Side-chain replacements in a nanobody against a bacterial SCP2 protein

The target was a bacterial SCP2 sterol-binding domain-containing protein: MRRSTTPMATQYHCTIADETIAVQLGKHEKPSITISMNESDYLDMINGKLNGQMAFMTGKLKIAGDMGLALKLQSLFKSRVGGTPATTVQQVIDGMAENFNKDASKGLNAIYQFDLA

The starting nanobody, numbered sequentially along its chain, was: QVQLQESGGGLVQAGDSLRLSCAASGRTSDILVVGWFRQAPGKEREFVAGIMSINGAAHYADFVKGRFTISRDNVKNTVYLQMNSLKPEDTAVYYCAARVYRRGGSTASDYDYWGQGTQVTVSS

All structures and binding effects here were model predictions, and experiments might show otherwise.

The first candidate changed binder valine 33 to methionine, serine 106 to tyrosine and threonine 107 to leucine. Val33 had rested against target Phe56 and Met57, Ser106 had grazed target Gly65 and Asp66, and Thr107 had touched target Ala64. With these replacements, the binder was predicted to grip worse, so the start remained the working design. The variant could not be placed reliably, leaving no contacts to explain the result.

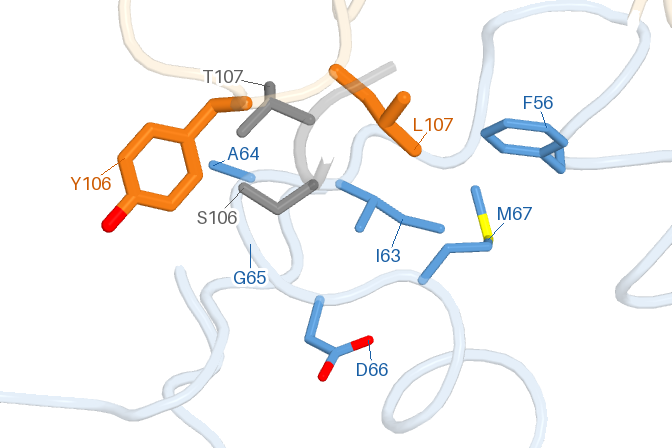
Serine 106 to tyrosine and threonine 107 to leucine, old side chains gray and new ones orange, with target Phe56 and Ile63 through Met67 in blue. In every panel, a dashed line is a polar contact in that particular model; the text goes by what most predictions agree on, which may be fewer bonds.

The second candidate changed glycine 104 to aspartate and alanine 108 to glycine, both in the binder's CDR3 loop. Gly104 had no lasting partner, while Ala108 lay against target Phe56. The pair was computed to be highly favorable for binding and entered the working design. Asp104 stayed free, Gly108 only brushed target Lys62, and binder Asp110 lost its salt bridge to that lysine. However, binder Tyr101 and Gly105 gained hydrogen bonds to the target's Gly65 backbone, and Ser106 met target Ala64. Glycine may have let the loop resettle, though neither replacement was tested alone.

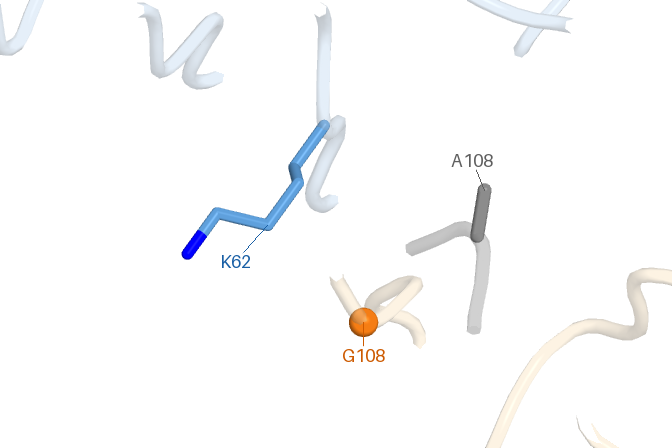
Alanine 108 to glycine near target Lys62, with the old binder overlaid on the new pose.

Next came asparagine 55 to aspartate, serine 106 to leucine and serine 109 to glycine. Asn55 had skimmed target Gln53 and Leu71, Ser106 had touched target Ala64, and Ser109 had grazed target Thr58, Gly59 and Lys62. In the model this variant looked like a better binder, and it became the working design. Asp55 hydrogen-bonded to target Gln53, and Leu106 spread over target Lys62, Ile63 and Ala64. The polar bond and added nonpolar contact perhaps outweighed the loss of some CDR3 bonds to the target backbone.

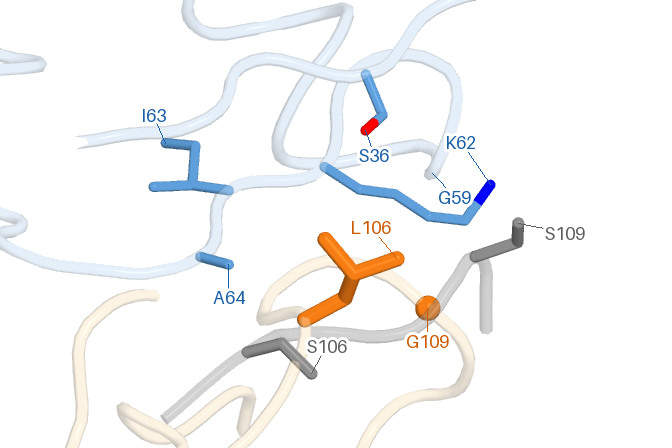
Serine 106 to leucine and serine 109 to glycine, with target Ser36, Gly59, Lys62, Ile63 and Ala64.

The fourth candidate changed glycine 50 to asparagine, in CDR2, where the glycine just reached target Met57. This rendered the modelled binder far less sticky and was dropped. Asn50 bonded to the Met57 backbone, but binder Val33 and His59 lost that methionine, and binder Phe47 lost target Thr58. A side chain here probably wedged the surfaces apart.

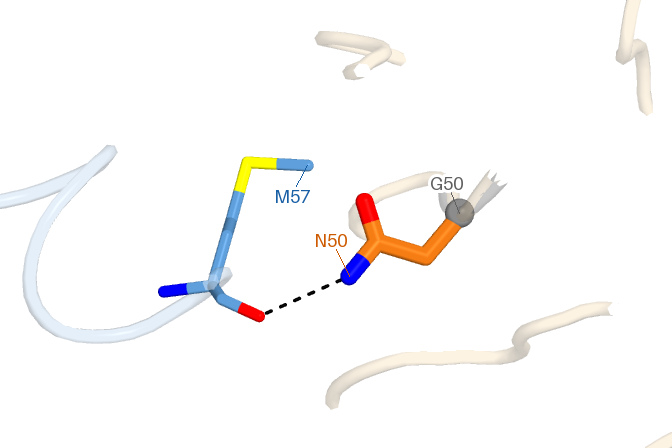
Glycine 50 to asparagine beside target Met57, with the old binder overlaid on the new pose.

The fifth changed leucine 106 to arginine and tyrosine 111 to threonine. Leu106 had covered target Lys62 through Ala64, while Tyr111 had pressed on target Met57 and bonded to its backbone. The pair yielded a binder expected to grip far less firmly than the working design. The binder shifted, leaving Arg106 faintly touching target Lys30 and Thr111 without a partner. Threonine was probably too short to replace tyrosine, although the arginine could also have contributed.

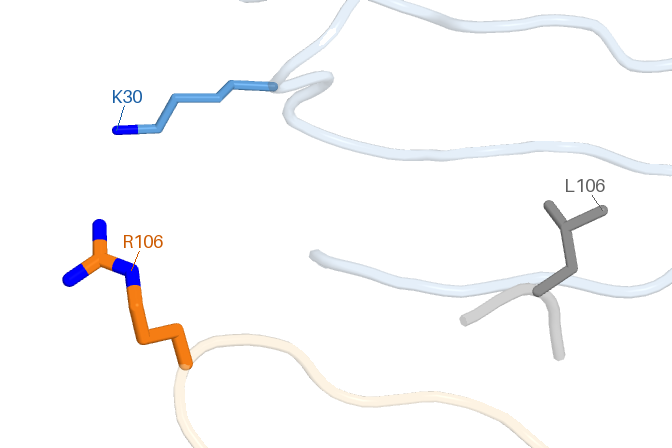
Leucine 106 to arginine near target Lys30, with the old binder overlaid on the new pose.

The sixth combined isoleucine 51 to phenylalanine with tyrosine 101 to arginine. Ile51 had grazed target Met57, and Tyr101 had touched target Met67 and bonded to the target's Gly65 backbone. Under these replacements, predicted binding was far worse. Phe51 stayed marginal, Arg101 found no partner, and binder Leu32 and Asp55 lost target Phe56 and Gln53, respectively. Either the added bulk or the new charge might have been responsible.

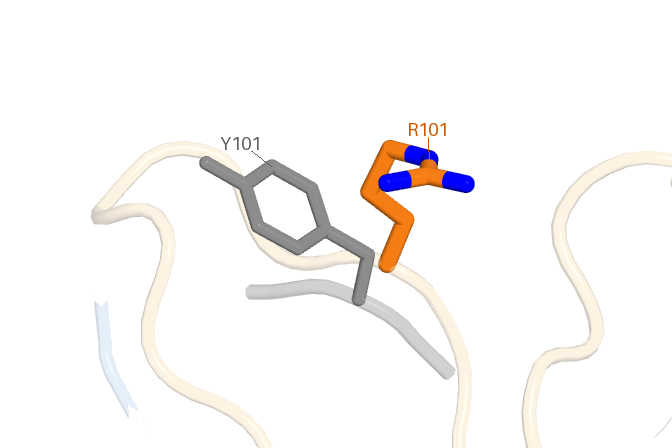
Tyrosine 101 to arginine, with the old binder overlaid on the new pose and no target residue near enough to draw.

The seventh changed glycine 50 to phenylalanine, beside target Met57, and tyrosine 101 to aspartate, removing the ring that met target Gly65 and Met67. With both, the binder was predicted to grip far worse. No dependable arrangement emerged, though crowding at position 50 would fit the earlier asparagine result.

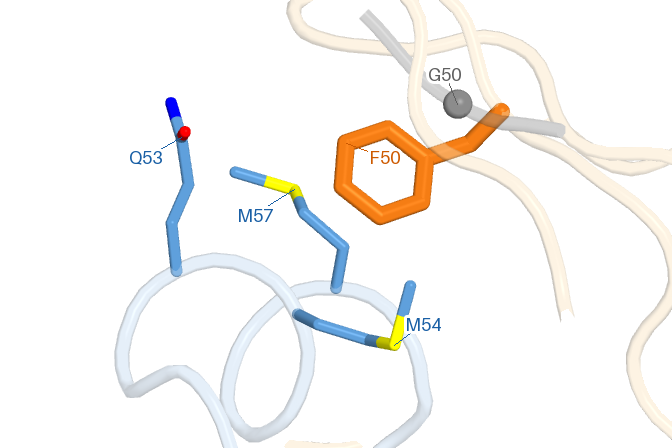
Glycine 50 to phenylalanine, with target Gln53, Met54 and Met57.

The eighth candidate changed arginine 99 to leucine, in CDR3. Arg99 had leaned on target Phe56 and bonded to the target backbone at Phe56 and Met57. The replacement was computed to be favorable for binding and joined the working design. Leu99 kept the Phe56 contact, and the backbone of binder Gly109 now bonded to that of Phe56. Target Lys62 gained a hydrogen bond from the binder's Gly108 backbone and recovered its salt bridge with Asp110. Leucine probably suited the aromatic ring, and removing a positive charge may have helped the lysine approach.

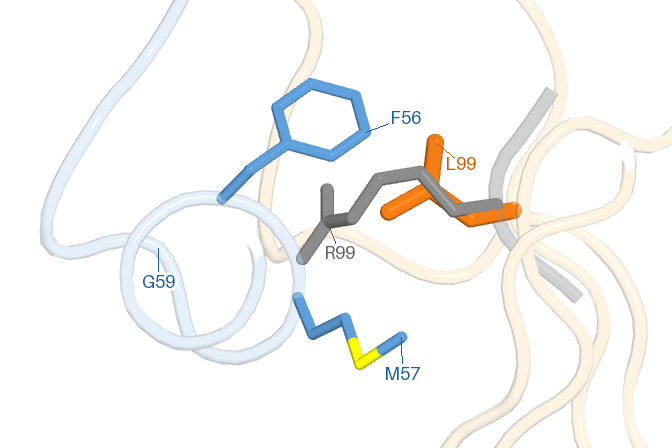
Arginine 99 to leucine, with target Phe56, Met57 and Gly59.

The ninth changed only leucine 106 to arginine. The leucine now lay across target Ser36, Lys62 and Ala64. The modelled variant looked neither better nor worse than the working design, which kept leucine. Arg106 still contacted Ser36 and Lys62. This tolerance pointed toward the loss of Tyr111 as the fifth candidate's problem, although position 99 had since changed.

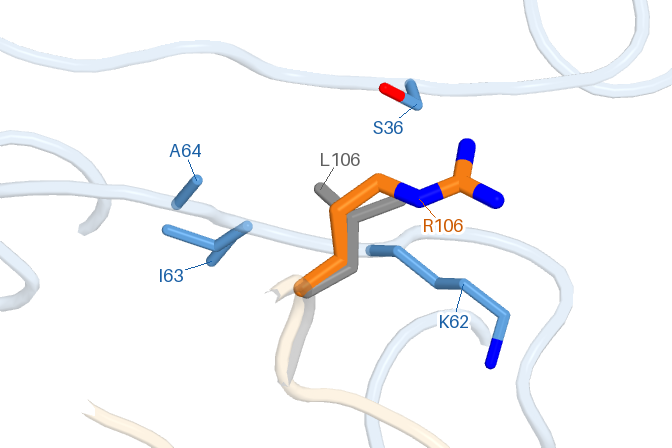
Leucine 106 to arginine, with target Ser36, Lys62, Ile63 and Ala64.

The tenth changed leucine 106 to threonine, over the same target patch. This left the binder no more or less sticky in the prediction and was not adopted. Thr106 touched only target Lys62, while binder Leu32 met target Phe56 and binder Thr107 met target Met67. Position 106 apparently accepted quite different side chains.

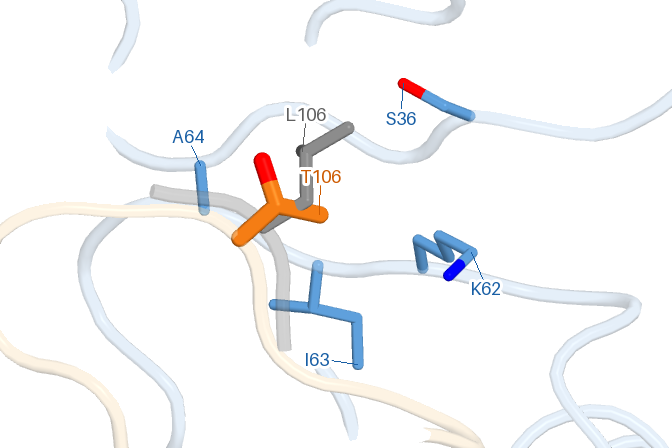
Leucine 106 to threonine, with target Ser36, Lys62, Ile63 and Ala64.

Next was glycine 108 to glutamate, where the glycine backbone had bonded to target Lys62. It yielded a binder expected to grip far less firmly. Glu108 merely grazed target Ile63, binder Leu106 lost Lys62, and binder Met52 and Gly109 lost their holds on target Phe56. The loop probably needed glycine's smallness or flexibility more than a charge complementary to the lysine.

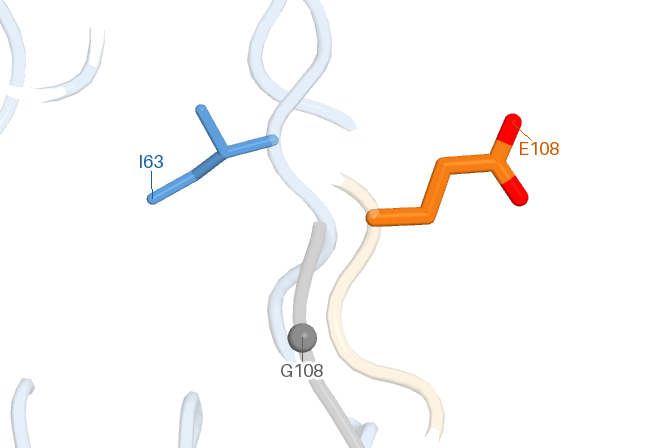
Glycine 108 to glutamate near target Ile63, with the old binder overlaid on the new pose.

The twelfth candidate changed isoleucine 51 to valine, aspartate 55 to serine and histidine 59 to tyrosine, all in CDR2. Ile51 had brushed target Met57, Asp55 and His59 had bonded to target Gln53, and His59 had also lain against target Gln53, Met54 and Met57. Under these replacements, computed binding was worse. Val51 remained peripheral and Tyr59 extended to target Asn51, but both bonds to Gln53 vanished and binder Ile54 left target Leu71. The larger ring seemingly could not make up for those losses.

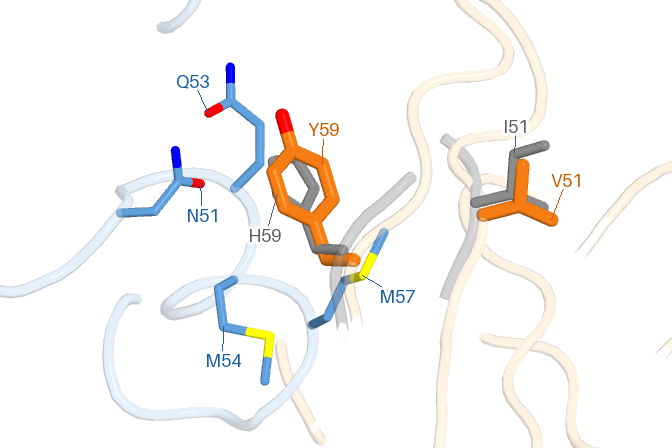
Histidine 59 to tyrosine and isoleucine 51 to valine, with target Asn51, Gln53, Met54 and Met57.

The thirteenth changed isoleucine 54 to tryptophan, aspartate 55 to histidine and aspartate 110 to tryptophan. The old residues had engaged target Leu71, Gln53 and Lys62, respectively. With these replacements, the binder was predicted to grip worse. Trp54 and His55 both touched Leu71, and Trp54 reached target Gly68, but Trp110 only skimmed Lys62. Giving up a hydrogen bond and a salt bridge likely cost more than the rings returned.

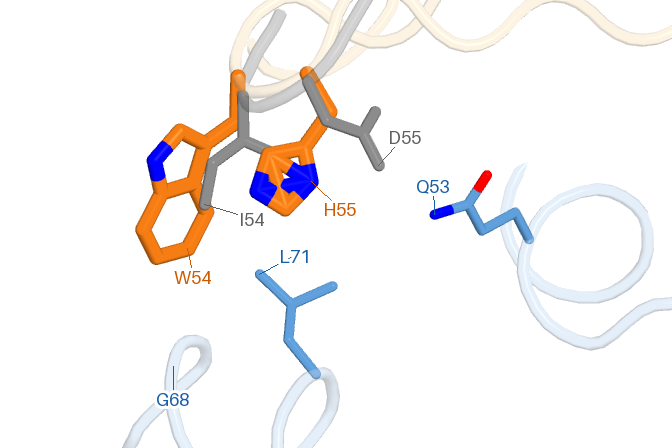
Isoleucine 54 to tryptophan and aspartate 55 to histidine, with target Gln53, Gly68 and Leu71.

The fourteenth changed tyrosine 101 to histidine, where the tyrosine had bonded to the backbone of target Gly65. The replacement was computed to be roughly neutral for binding, and tyrosine stayed. His101 scarcely reached Gly65, suggesting that this bond contributed little.

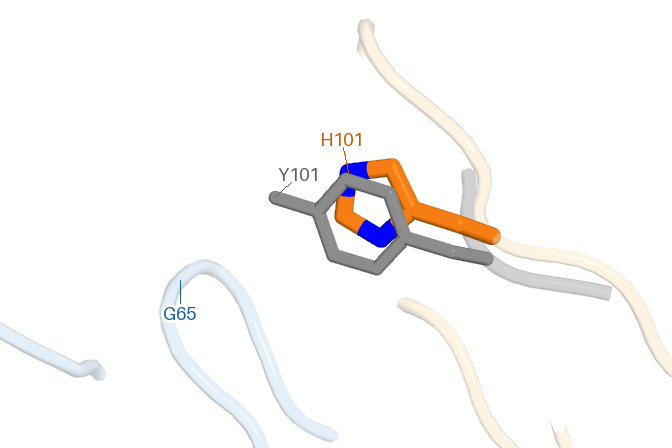
Tyrosine 101 to histidine beside target Gly65.

The fifteenth changed valine 33 to lysine, in CDR1, where the valine sat against target Phe56 and Met57. In the model this variant looked like a far worse binder than the working design. Its placement was too uncertain to assign contacts, but a long, charged side chain would plausibly fit poorly against that nonpolar pair.

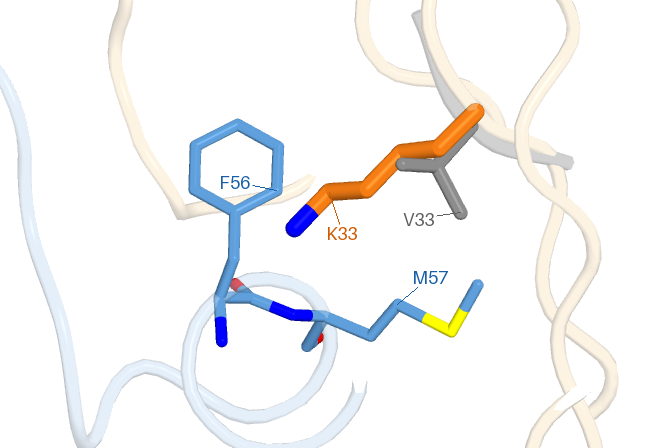
Valine 33 to lysine near target Phe56 and Met57, with the variant overlaid on the earlier design's pose.

The sixteenth changed leucine 99 to asparagine and glycine 108 to asparagine. The old residues had met target Phe56 and Lys62, respectively. Together the replacements rendered the modelled binder far less sticky. Each asparagine touched the same partner, but the backbone hydrogen bonds from binder positions 108 and 109 disappeared. This resembled the glutamate result at 108, although added polarity at 99 may also have mattered.

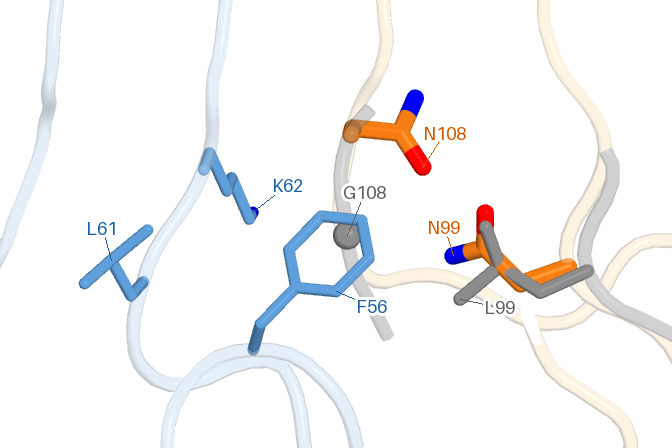
Glycine 108 to asparagine and leucine 99 to asparagine, with target Phe56, Leu61 and Lys62.

The seventeenth changed only tyrosine 101 to arginine, again replacing the partner of target Gly65. It yielded a binder expected to grip about as firmly, and the working design stood. Arg101 kept the backbone bond and touched target Met67. The sixth candidate had therefore perhaps suffered from Phe51, or from carrying Arg101 while Arg99 was still present.

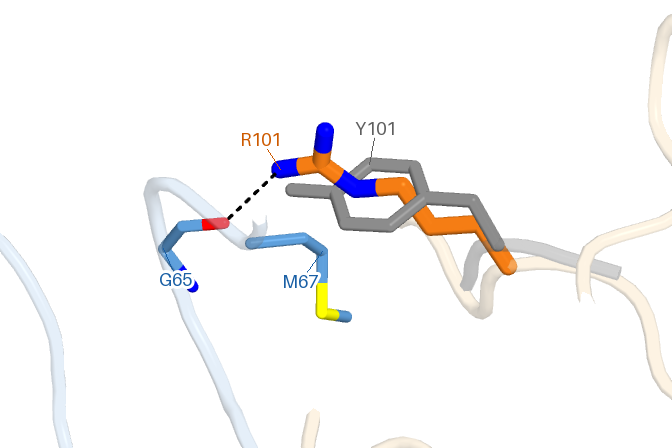
Tyrosine 101 to arginine, with target Gly65 and Met67.

The eighteenth changed threonine 107 to tryptophan and tyrosine 111 to phenylalanine. Thr107 had touched target Phe56 and paired backbones with target Ile63, while Tyr111 held target Met57. Under these replacements, predicted binding was far worse. Trp107 kept those contacts and added target Met67, but Phe111, lacking a hydroxyl, lost the hydrogen bond and most contact with Met57. Binder Met52 also left Phe56. The missing hydroxyl was a likely cause, though crowding by tryptophan could not be excluded.

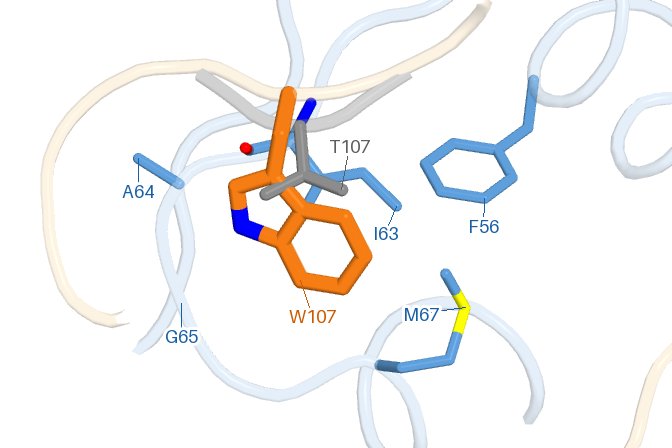
Threonine 107 to tryptophan, with target Phe56, Ile63, Ala64, Gly65 and Met67.

The best design was the eighth candidate, carrying the new residues Asp55, Leu99, Asp104, Leu106, Gly108 and Gly109. It had a confidently modelled interface and was predicted to bind far better than the start. Its sequence was: QVQLQESGGGLVQAGDSLRLSCAASGRTSDILVVGWFRQAPGKEREFVAGIMSIDGAAHYADFVKGRFTISRDNVKNTVYLQMNSLKPEDTAVYYCAALVYRRDGLTGGDYDYWGQGTQVTVSS

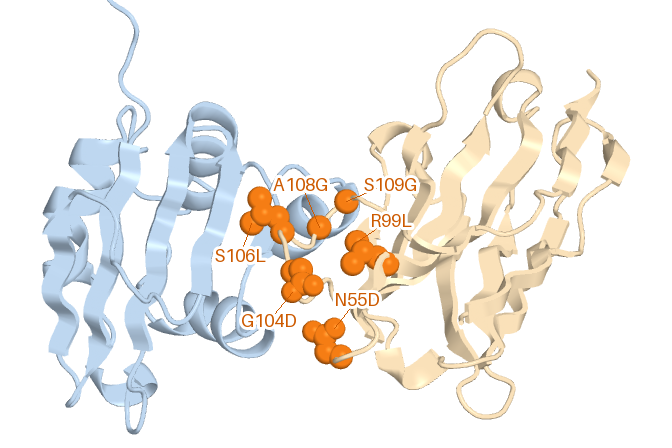
The final complex, with the target pale blue, the binder pale orange and side chains that differ from the start as orange spheres.

Overall, the predictions favored a nonpolar surround for the target's helical Phe56 and Met57, supplied by binder Val33, Phe47, Met52 and Leu99, with Tyr111 bonding to the Met57 backbone and Ile54 covering target Leu71. They also favored polar partners nearby: Asp55 and His59 for target Gln53, and Asp110 for target Lys62. The backbone of binder Thr107, Gly108 and Gly109 bonded to target Ile63, Lys62 and Phe56, respectively, whereas binder positions 101 and 106 tolerated some variety. The predictions disfavored larger residues in place of Gly50 or Gly108, lysine at 33, and combinations that removed Tyr111 or gave up the polar partners of Gln53 and Lys62.